# Nanobody variants against a RiboL-PSP-HEPN domain-containing protein

Target, a RiboL-PSP-HEPN domain-containing protein from Gammaproteobacteria: MREFSFPKAITLRLNLDRDDKARGFPSAAAEDIPIIEKNRSEILGAMITIEDRIIEAMSKYLFKECQERRNFFINEIIGTSDFSFAFKRKAFTRMLEKFDLLDSGSIKELKSNLNKLMQWRNAFAHGQVIHDHHDGYILKYYSGGHQELVLNDDFFEEAEETFRSCLYVCNGIIQSREAET

Starting nanobody (both chains are numbered sequentially): QVQLVESGGGLVQAGGSLRLSCAASGRTFSIFSMGWFRQAQGKEREFVATINSKTGSTYYTNSVKGRFTISRDDATNTVYLQMNSLKPEDTAIYYCAASYFNLKIGVIPEGAVPYWGQGTQVTVSS

The predicted pose of the binder on its target:
Amino acid sequence: MREFSFPKAITLRLNLDRDDKARGFPSAAAEDIPIIEKNRSEILGAMITIEDRIIEAMSKYLFKECQERRNFFINEIIGTSDFSFAFKRKAFTRMLEKFDLLDSGSIKELKSNLNKLMQWRNAFAHGQVIHDHHDGYILKYYSGGHQELVLNDDFFEEAEETFRSCLYVCNGIIQSREAET
Amino acid sequence: QVQLVESGGGLVQAGGSLRLSCAASGRTFSIFSMGWFRQAQGKEREFVATINSKTGSTYYTNSVKGRFTISRDDATNTVYLQMNSLKPEDTAIYYCAASYFNLKIGVIPEGAVPYWGQGTQVTVSS
Repeated sequence: MREFSFPKAITLRLNLDRDDKARGFPSAAAEDIPIIEKNRSEILGAMITIEDRIIEAMSKYLFKECQERRNFFINEIIGTSDFSFAFKRKAFTRMLEKFDLLDSGSIKELKSNLNKLMQWRNAFAHGQVIHDHHDGYILKYYSGGHQELVLNDDFFEEAEETFRSCLYVCNGIIQSREAET
Repeated sequence: QVQLVESGGGLVQAGGSLRLSCAASGRTFSIFSMGWFRQAQGKEREFVATINSKTGSTYYTNSVKGRFTISRDDATNTVYLQMNSLKPEDTAIYYCAASYFNLKIGVIPEGAVPYWGQGTQVTVSS
């Protein structure tokens, strides 16, 4: 099964010679726009991948004995547009708790990481990238108020690690077997 | 970033003992399951033992139960594999492994392992 490969941190440099001072917030440099849009696409794609893996993990765990029932669950219930990512996150983590599949600390970390991914997906889907003289590229978005996210190497390293953490939990459930004695 | 460094491998006669160590650095020790895999020449890598990072629960493959003991020291971020009553079929490269979660419904699947050590050779002569 192909593992999603999250890109390295966006390679942005603060361009102090850009003429963007008239607006108070510099716009992205033309040469950086393709990199920013690639990273936006990768983050949005990562979210789709995680959502699909959550659906797969739940369907295989709950209906492993019957492919027909698993397909109905995926196609007619959990995979429909009526069920948001927030709902799938809740259902998945509740399943893990109910059936004691992960310890409580791991479930707490997974909940936090899935929430981070959801917030970042919303930020990148709706936000505007600006260039700041001190912080470099910043994603500005609205989420219960005005929010900013500095798009630096630390952020993209955290995003990759957060994505990988969620991905490997899902893969573990999907690939799991009964314990050998 | 997570780094795993194995040590303690070597040549030992059948019936002997070795203790493998795996030093972990970075974020690994607070949230990971730690374990050992091994690969004999010409064979696929196989699960040996795992220890849950939070509860201390252990799992072993059948061929090593009663002979191998996995343990951890949180103060040093180190996982150990005590190997007793060694047999020639235990000859392999032993790999330390770390996973993001403590999966309770089975042993750690290989596909759930994001981090591997370099491996340490264990050779058991007859």

All structures and outcomes described here come from prediction, not from measurement.

## Design 1: R27Y/Y100E

The starting nanobody is the first template, the best design so far. Its R27, in CDR1, has no lasting target contact, while Y100, in CDR3, lies against target helix residues R164, S165 and Y168. With R27Y/Y100E, computed binding goes down. No reliable complex is predicted, but glutamate probably cannot replace the broad packing surface of the tyrosine ring.

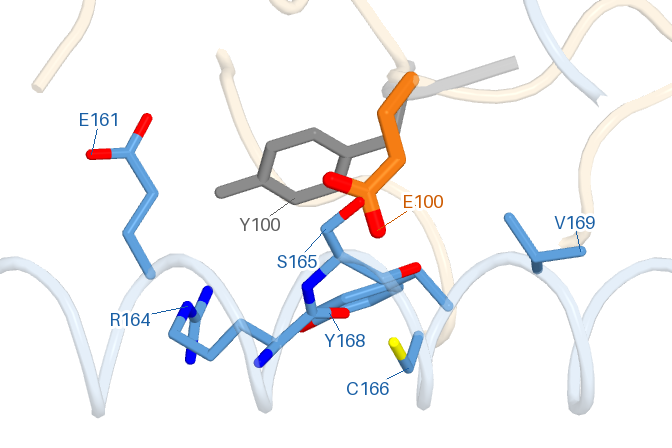
Y100E laid onto the template's pose near target E161, R164, S165 and Y168, with the old side chain gray, the new one orange and target residues blue. Only one of the repeated predictions is pictured each time, with dashes for its possible hydrogen bonds; a bond that most other predictions lack is treated as absent in the text.

## Design 2: R27L/K54Y/Y100R

R27L/K54Y/Y100R changes the same two positions along with CDR2 residue K54, which grazes target D103 and S104. Computed binding goes down, and the binder's placement is uncertain. An arginine at position 100 would bring positive charge close to target R164, which may contribute.

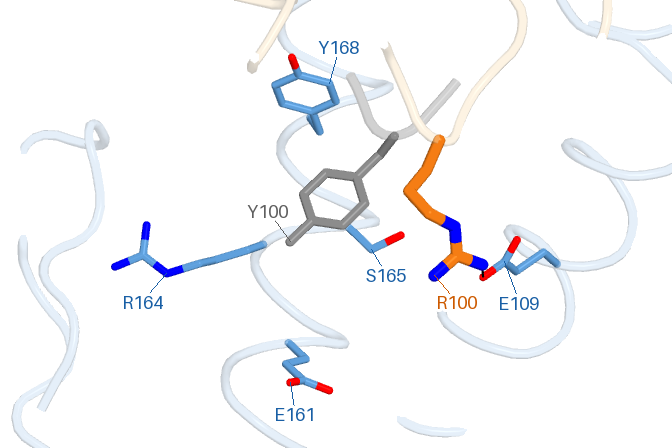
Y100R with target E109, E161, R164, S165 and Y168.

## Design 3: R27N/Y100M/P114M

Binder Y100 and P114, both in CDR3, share target Y168 as a partner, whereas R27 has no regular one. R27N/Y100M/P114M sends computed binding down. The new contacts cannot be assigned, although two flexible methionines plausibly hold target Y168 less well than two rings do.

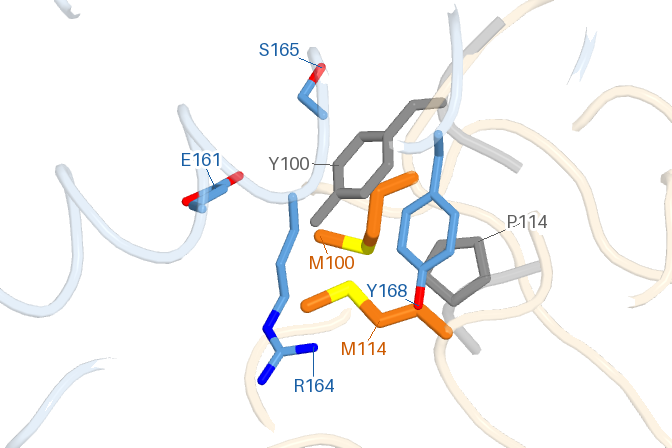
Y100M and P114M with target E161, R164, S165 and Y168.

## Design 4: Y100H/G106D

Y100H/G106D shrinks the ring facing target R164, S165 and Y168 and adds an acid at a CDR3 glycine that makes no consistent contact. Computed binding goes down, with no dependable pose. Histidine may cover too little of the helix, or the aspartate may restrict the loop.

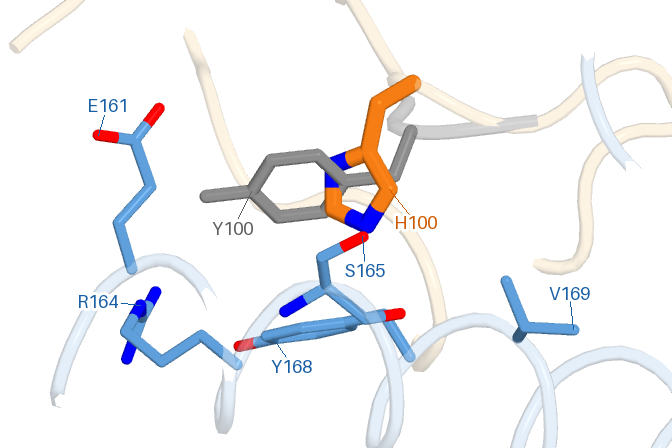
Y100H laid onto the template's pose, with target E161, R164, S165 and Y168.

## Design 5: Y100T/G106R/P109I

Y100T/G106R/P109I alters the same tyrosine and glycine together with binder P109, which rests on target G172, Q175 and S176. Here computed binding goes down, so the starting nanobody remains the template. The complex is too uncertain to interpret, but disturbing two packing sites at once is a likely cost.

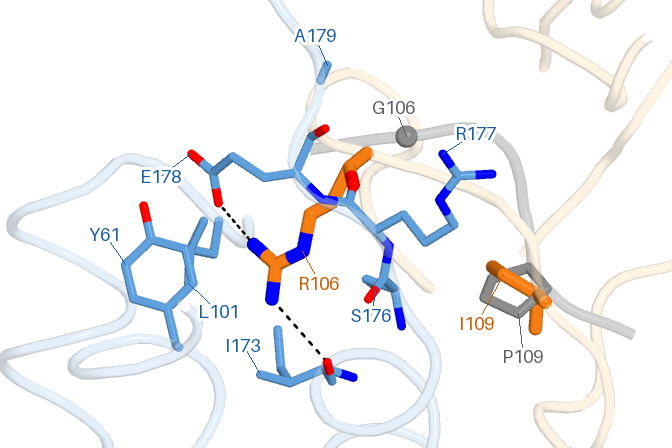
P109I and G106R with target residues including L101, I173, S176 and E178.

## Design 6: F32L/A112G

F32 in CDR1 has no stable partner, and A112 in CDR3 lightly touches target Y168, G172 and Q175. With F32L/A112G, computed binding goes up, and this design becomes the template. Binder L32 now sits against target S106 and E109, while G112 keeps the alanine's light contacts. The added CDR1 packing may explain the gain, though glycine could also help CDR3 settle against the helix.

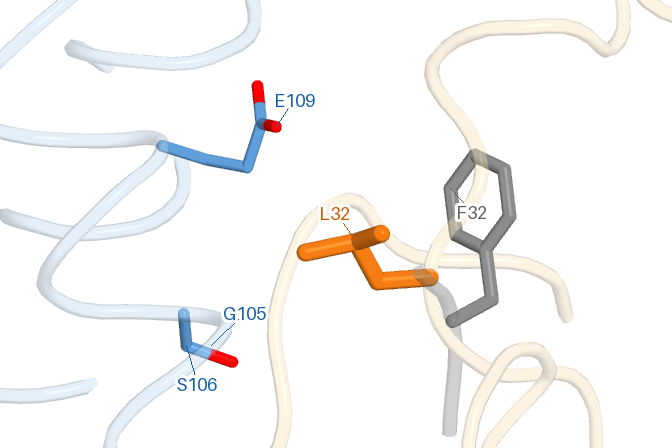
F32L with target G105, S106 and E109.

## Design 7: E110A/Y115E

In the template's CDR3, E110 brushes target Q175, and Y115 hydrogen-bonds to target E161. Computed binding goes down sharply with E110A/Y115E, and no trustworthy pose emerges. Replacing a hydrogen-bond donor with a carboxylate next to target E161 probably introduces repulsion, although the effect of E110A cannot be separated.

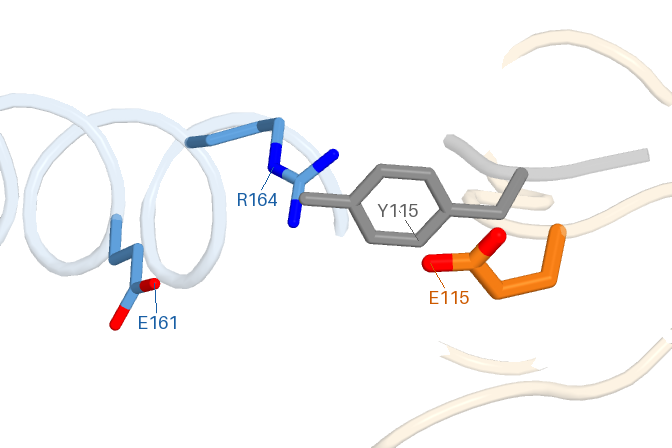
Y115E with target E161 and R164.

## Design 8: Y100R/G112P

Binder Y100 now hydrogen-bonds to target E161 and lies across E161, R164, S165 and Y168, while binder G112 skims target Y168, G172 and Q175. Y100R/G112P takes computed binding far down, leaving the binding mode unresolved. Arginine removes the aromatic ring, and proline may forbid a backbone shape that glycine allows.

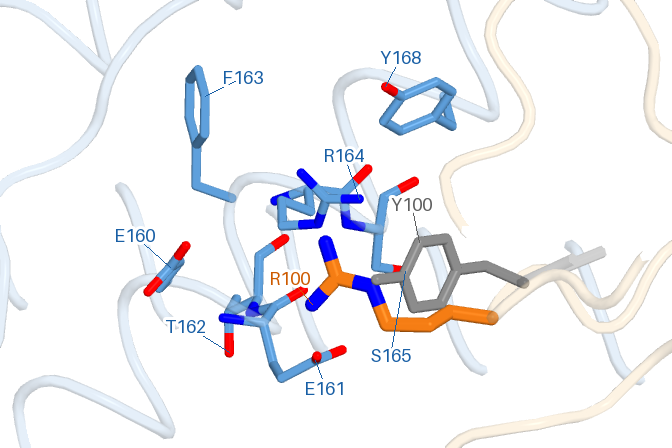
Y100R laid onto the template's pose, with target E161, R164, S165 and Y168.

## Design 9: Y100E/N102Q

Y100E/N102Q changes the helix-facing tyrosine and binder N102, which pairs its backbone with that of target D103 and makes a backbone hydrogen bond to target S106. Computed binding goes down steeply, and the binder cannot be placed with confidence. Glutamine could in principle keep backbone bonds, so the likelier cause is trading the ring for an acid beside target E161.

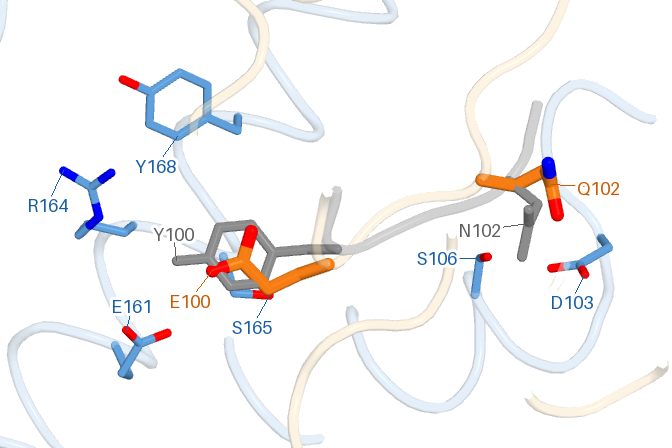
Y100E and N102Q laid onto the template's pose, with target D103, S106, E161, R164 and Y168.

## Design 10: L32H/I105S/V113I

Binder L32 lies against target S106 and E109, while I105 and V113 in CDR3 only just reach target R177 and Y168, respectively. Computed binding goes up with L32H/I105S/V113I, and all three changes enter the template.

H32 grazes target G105 and E109, S105 has no persistent contact, and I113 behaves like the valine. Elsewhere, binder P109 gains packing against target S176. These contacts do not readily explain the gain, though polar side chains may suit partly exposed positions better.

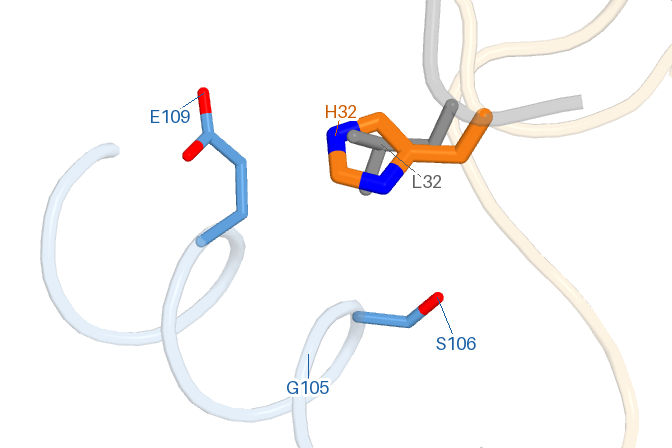
L32H with target G105, S106 and E109.

## Design 11: R27N/F101I

In this template, R27 forms a salt bridge with target E157, and F101 in CDR3 nestles against target L102, Y168 and V169. R27N/F101I brings computed binding down by a wide margin.

N27 loses the salt bridge, and I101 contacts target L102, S106 and V169 but no longer Y168. New hydrogen bonds from binder H32, N102 and P114 do not compensate. Both the lost charge pair and the smaller hydrophobic side chain may matter.

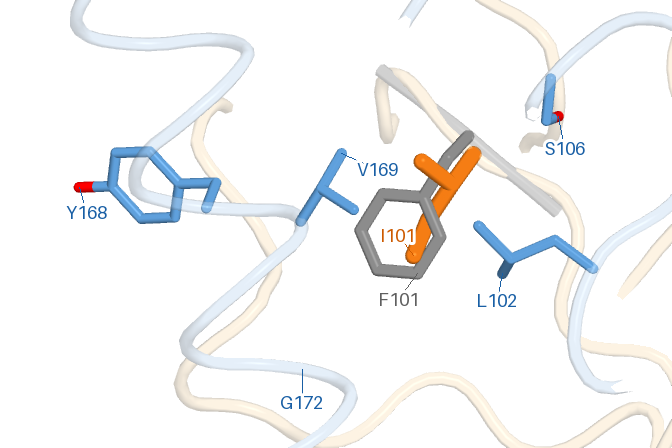
F101I with target L102, S106, Y168, V169 and G172.

## Design 12: E110H/P114M

E110H/P114M replaces a binder glutamate in slight contact with target Q175 and the proline that leans on target Y168. Computed binding goes down markedly, and the prediction yields no reliable arrangement. As in design 3, losing P114 may cost both packing and loop rigidity, but neither design isolates that change.

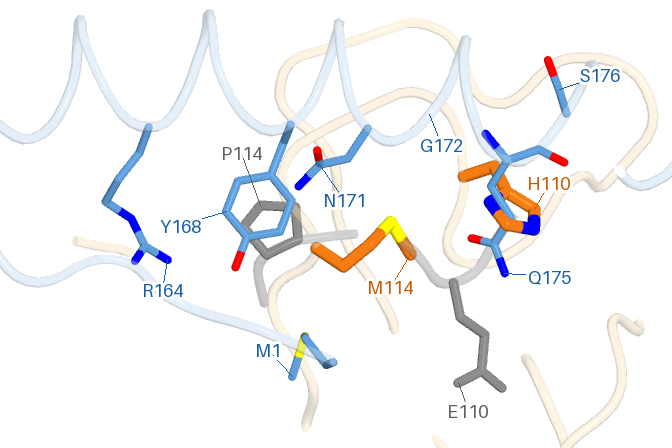
E110H and P114M laid onto the template's pose, with target R164, Y168, G172 and Q175.

## Design 13: P109Y/G111E

Binder P109 covers target G172, Q175 and S176, and binder G111 makes a backbone hydrogen bond to Q175. With P109Y/G111E, computed binding goes a long way down.

Y109 contacts target Q175, S176 and A179 but leaves G172. E111 lies against target N171 and Q175 without the hydrogen bond, although binder P114 gains a backbone bond to target R164. The larger side chains probably prevent a close fit around target G172.

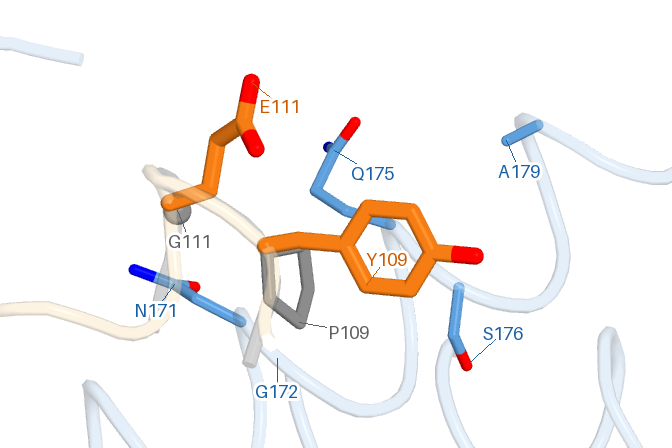
G111E and P109Y with target N171, G172, Q175, S176 and A179.

## Design 14: Y100K/G112Y

The template's Y100 hydrogen-bonds to target E161 and R164 and packs against these, S165 and Y168. Binder G112 makes glancing contact with target Y168, G172 and Q175. Y100K/G112Y drives computed binding sharply down.

The nanobody adopts a different pose, in which K100 contacts target L102 and Y168 and pairs with the backbone of target D103. Y112 spreads over target Y168, N171, G172 and Q175, with hydrogen bonds to Y168 and Q175. The shift suggests that the original fit cannot accommodate these changes, and that the new contacts are a poor substitute.

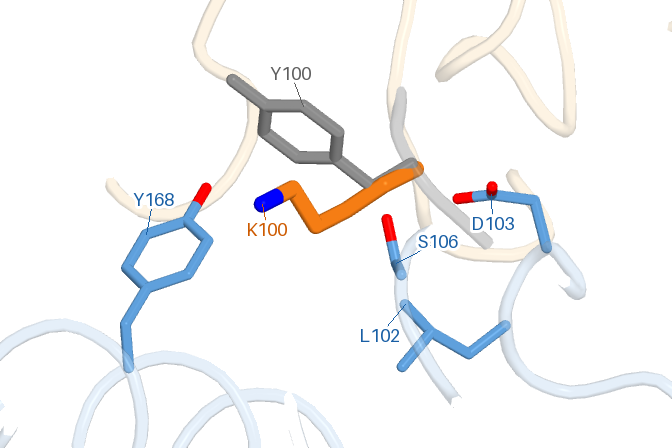
Y100K with the old binder laid onto the new pose, near target L102, D103, S106 and Y168.

## Design 15: N102I/G112F

N102I/G112F puts hydrophobic side chains at binder N102, which has backbone hydrogen bonds to target D103 and S106, and at G112, which skims target Y168, G172 and Q175. Computed binding goes down substantially.

I102 keeps both bonds and adds packing against target D103, F112 presses on target G172, and binder H32 packs against target E109. However, binder K104 loses its packing with target L101, L102 and D103. A bulky ring against the helix may displace CDR3, though the β-branched isoleucine could also be responsible.

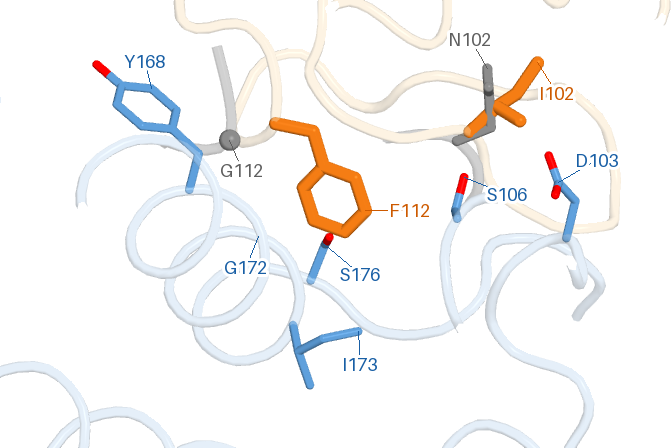
N102I and G112F with target D103, S106, Y168 and G172.

## Design 16: R27K/K104A

Binder R27 pairs with target E157. K104 in CDR3 runs along the target loop from D100 to D103, with a backbone-to-backbone hydrogen bond to L101. Under R27K/K104A, computed binding goes down heavily, and no convincing complex forms in the prediction. Since R27K preserves the charge, removing the long K104 side chain seems the greater loss.

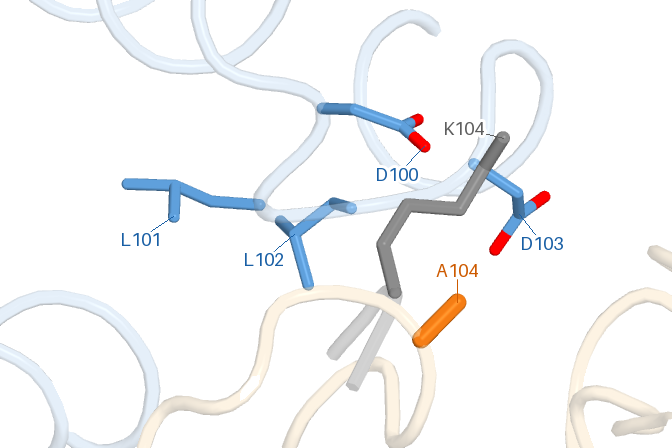
K104A with target D100, L101, L102 and D103.

## Design 17: N102L/I113V

N102L/I113V changes the binder asparagine held by backbone bonds to target D103 and S106, and restores the valine at a position that grazes target Y168. Computed binding goes up, making this design the template.

Both new residues keep their predecessors' contacts. Binder H32 gains hydrogen bonds to target D103 and S106 and packs against target G105. Meanwhile, binder K104 loses packing with target L101 and D103, as does P109 with target Q175. The benefit may be indirect, arising from better seating of CDR1.

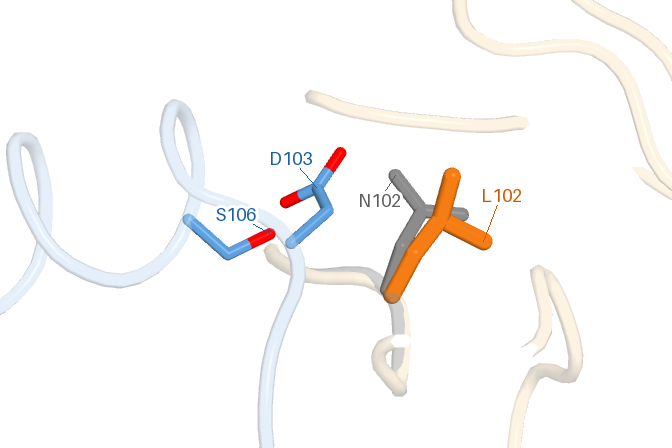
N102L with target D103 and S106.

## Design 18: H32L/F101L/L102N

Binder H32 hydrogen-bonds to target D103, S106 and E109 and rests on G105. Binder F101 contacts target L102, Y168 and V169, and the binder's own L102 makes backbone bonds to target D103 and S106. With H32L/F101L/L102N, computed binding goes far down.

L32 has no lasting contact, L101 reaches only target V169 and G172, and N102 loses its hydrogen bonds. Binder Y100 also loses packing with target Y168, and binder L103 and S105 lose contacts with target E178, although E110 gains a backbone bond to target Q175. Because L32 and N102 coexist in design 6, F101L is the leading suspect, albeit in a different background.

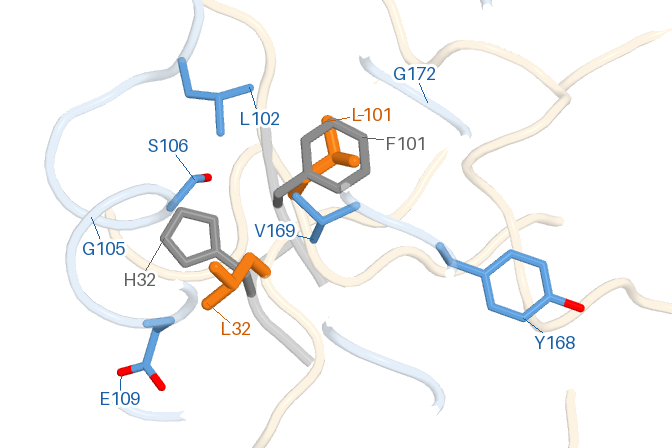
F101L and H32L with target L102, S106, E109, Y168, V169 and G172.

## The final design: F32H/N102L/I105S/A112G

Design 17 is the best overall, with computed binding far above that of the starting nanobody.

Final sequence: QVQLVESGGGLVQAGGSLRLSCAASGRTFSIHSMGWFRQAQGKEREFVATINSKTGSTYYTNSVKGRFTISRDDATNTVYLQMNSLKPEDTAIYYCAASYFLLKSGVIPEGGVPYWGQGTQVTVSS

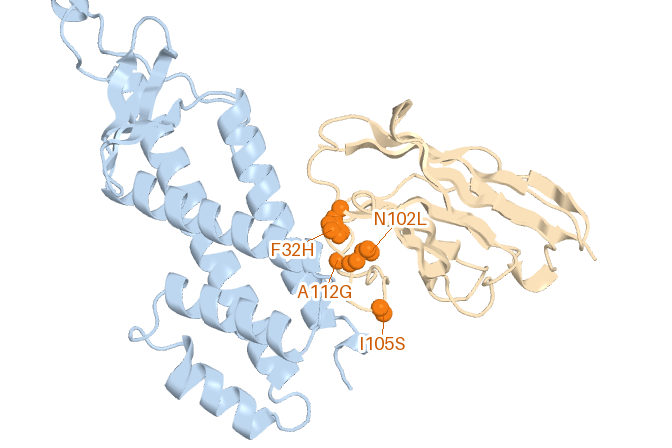
The whole final complex, with the target pale blue, the binder pale orange and side chains that differ from the start as orange spheres.

## What the predictions favor

The predictions favor an interface carried by CDR3, with aromatic residues at its center. Binder Y100 lies along target E161, R164, S165 and Y168, and F101 meets the hydrophobic patch of target L102, Y168 and V169. Every design replacing either ring lowers computed binding, although always alongside other changes.

At the target loop, the favored binder keeps the backbone hydrogen bonds of position 102, where leucine serves, and a long, positive K104 that forms a salt bridge with target D100. Along the helix, compact residues are preferred: P109, G111, G112 and P114.

Around this core, the models favor polar partners for a largely acidic surface. Binder H32 bonds to target D103, S106 and E109, R27 pairs with target E157, and S105 bonds to target E178.

The changes to avoid, as inferred from these combined substitutions, are loss of the central rings or the prolines, bulk facing target G172, truncation of binder K104, and negative charge near target E161.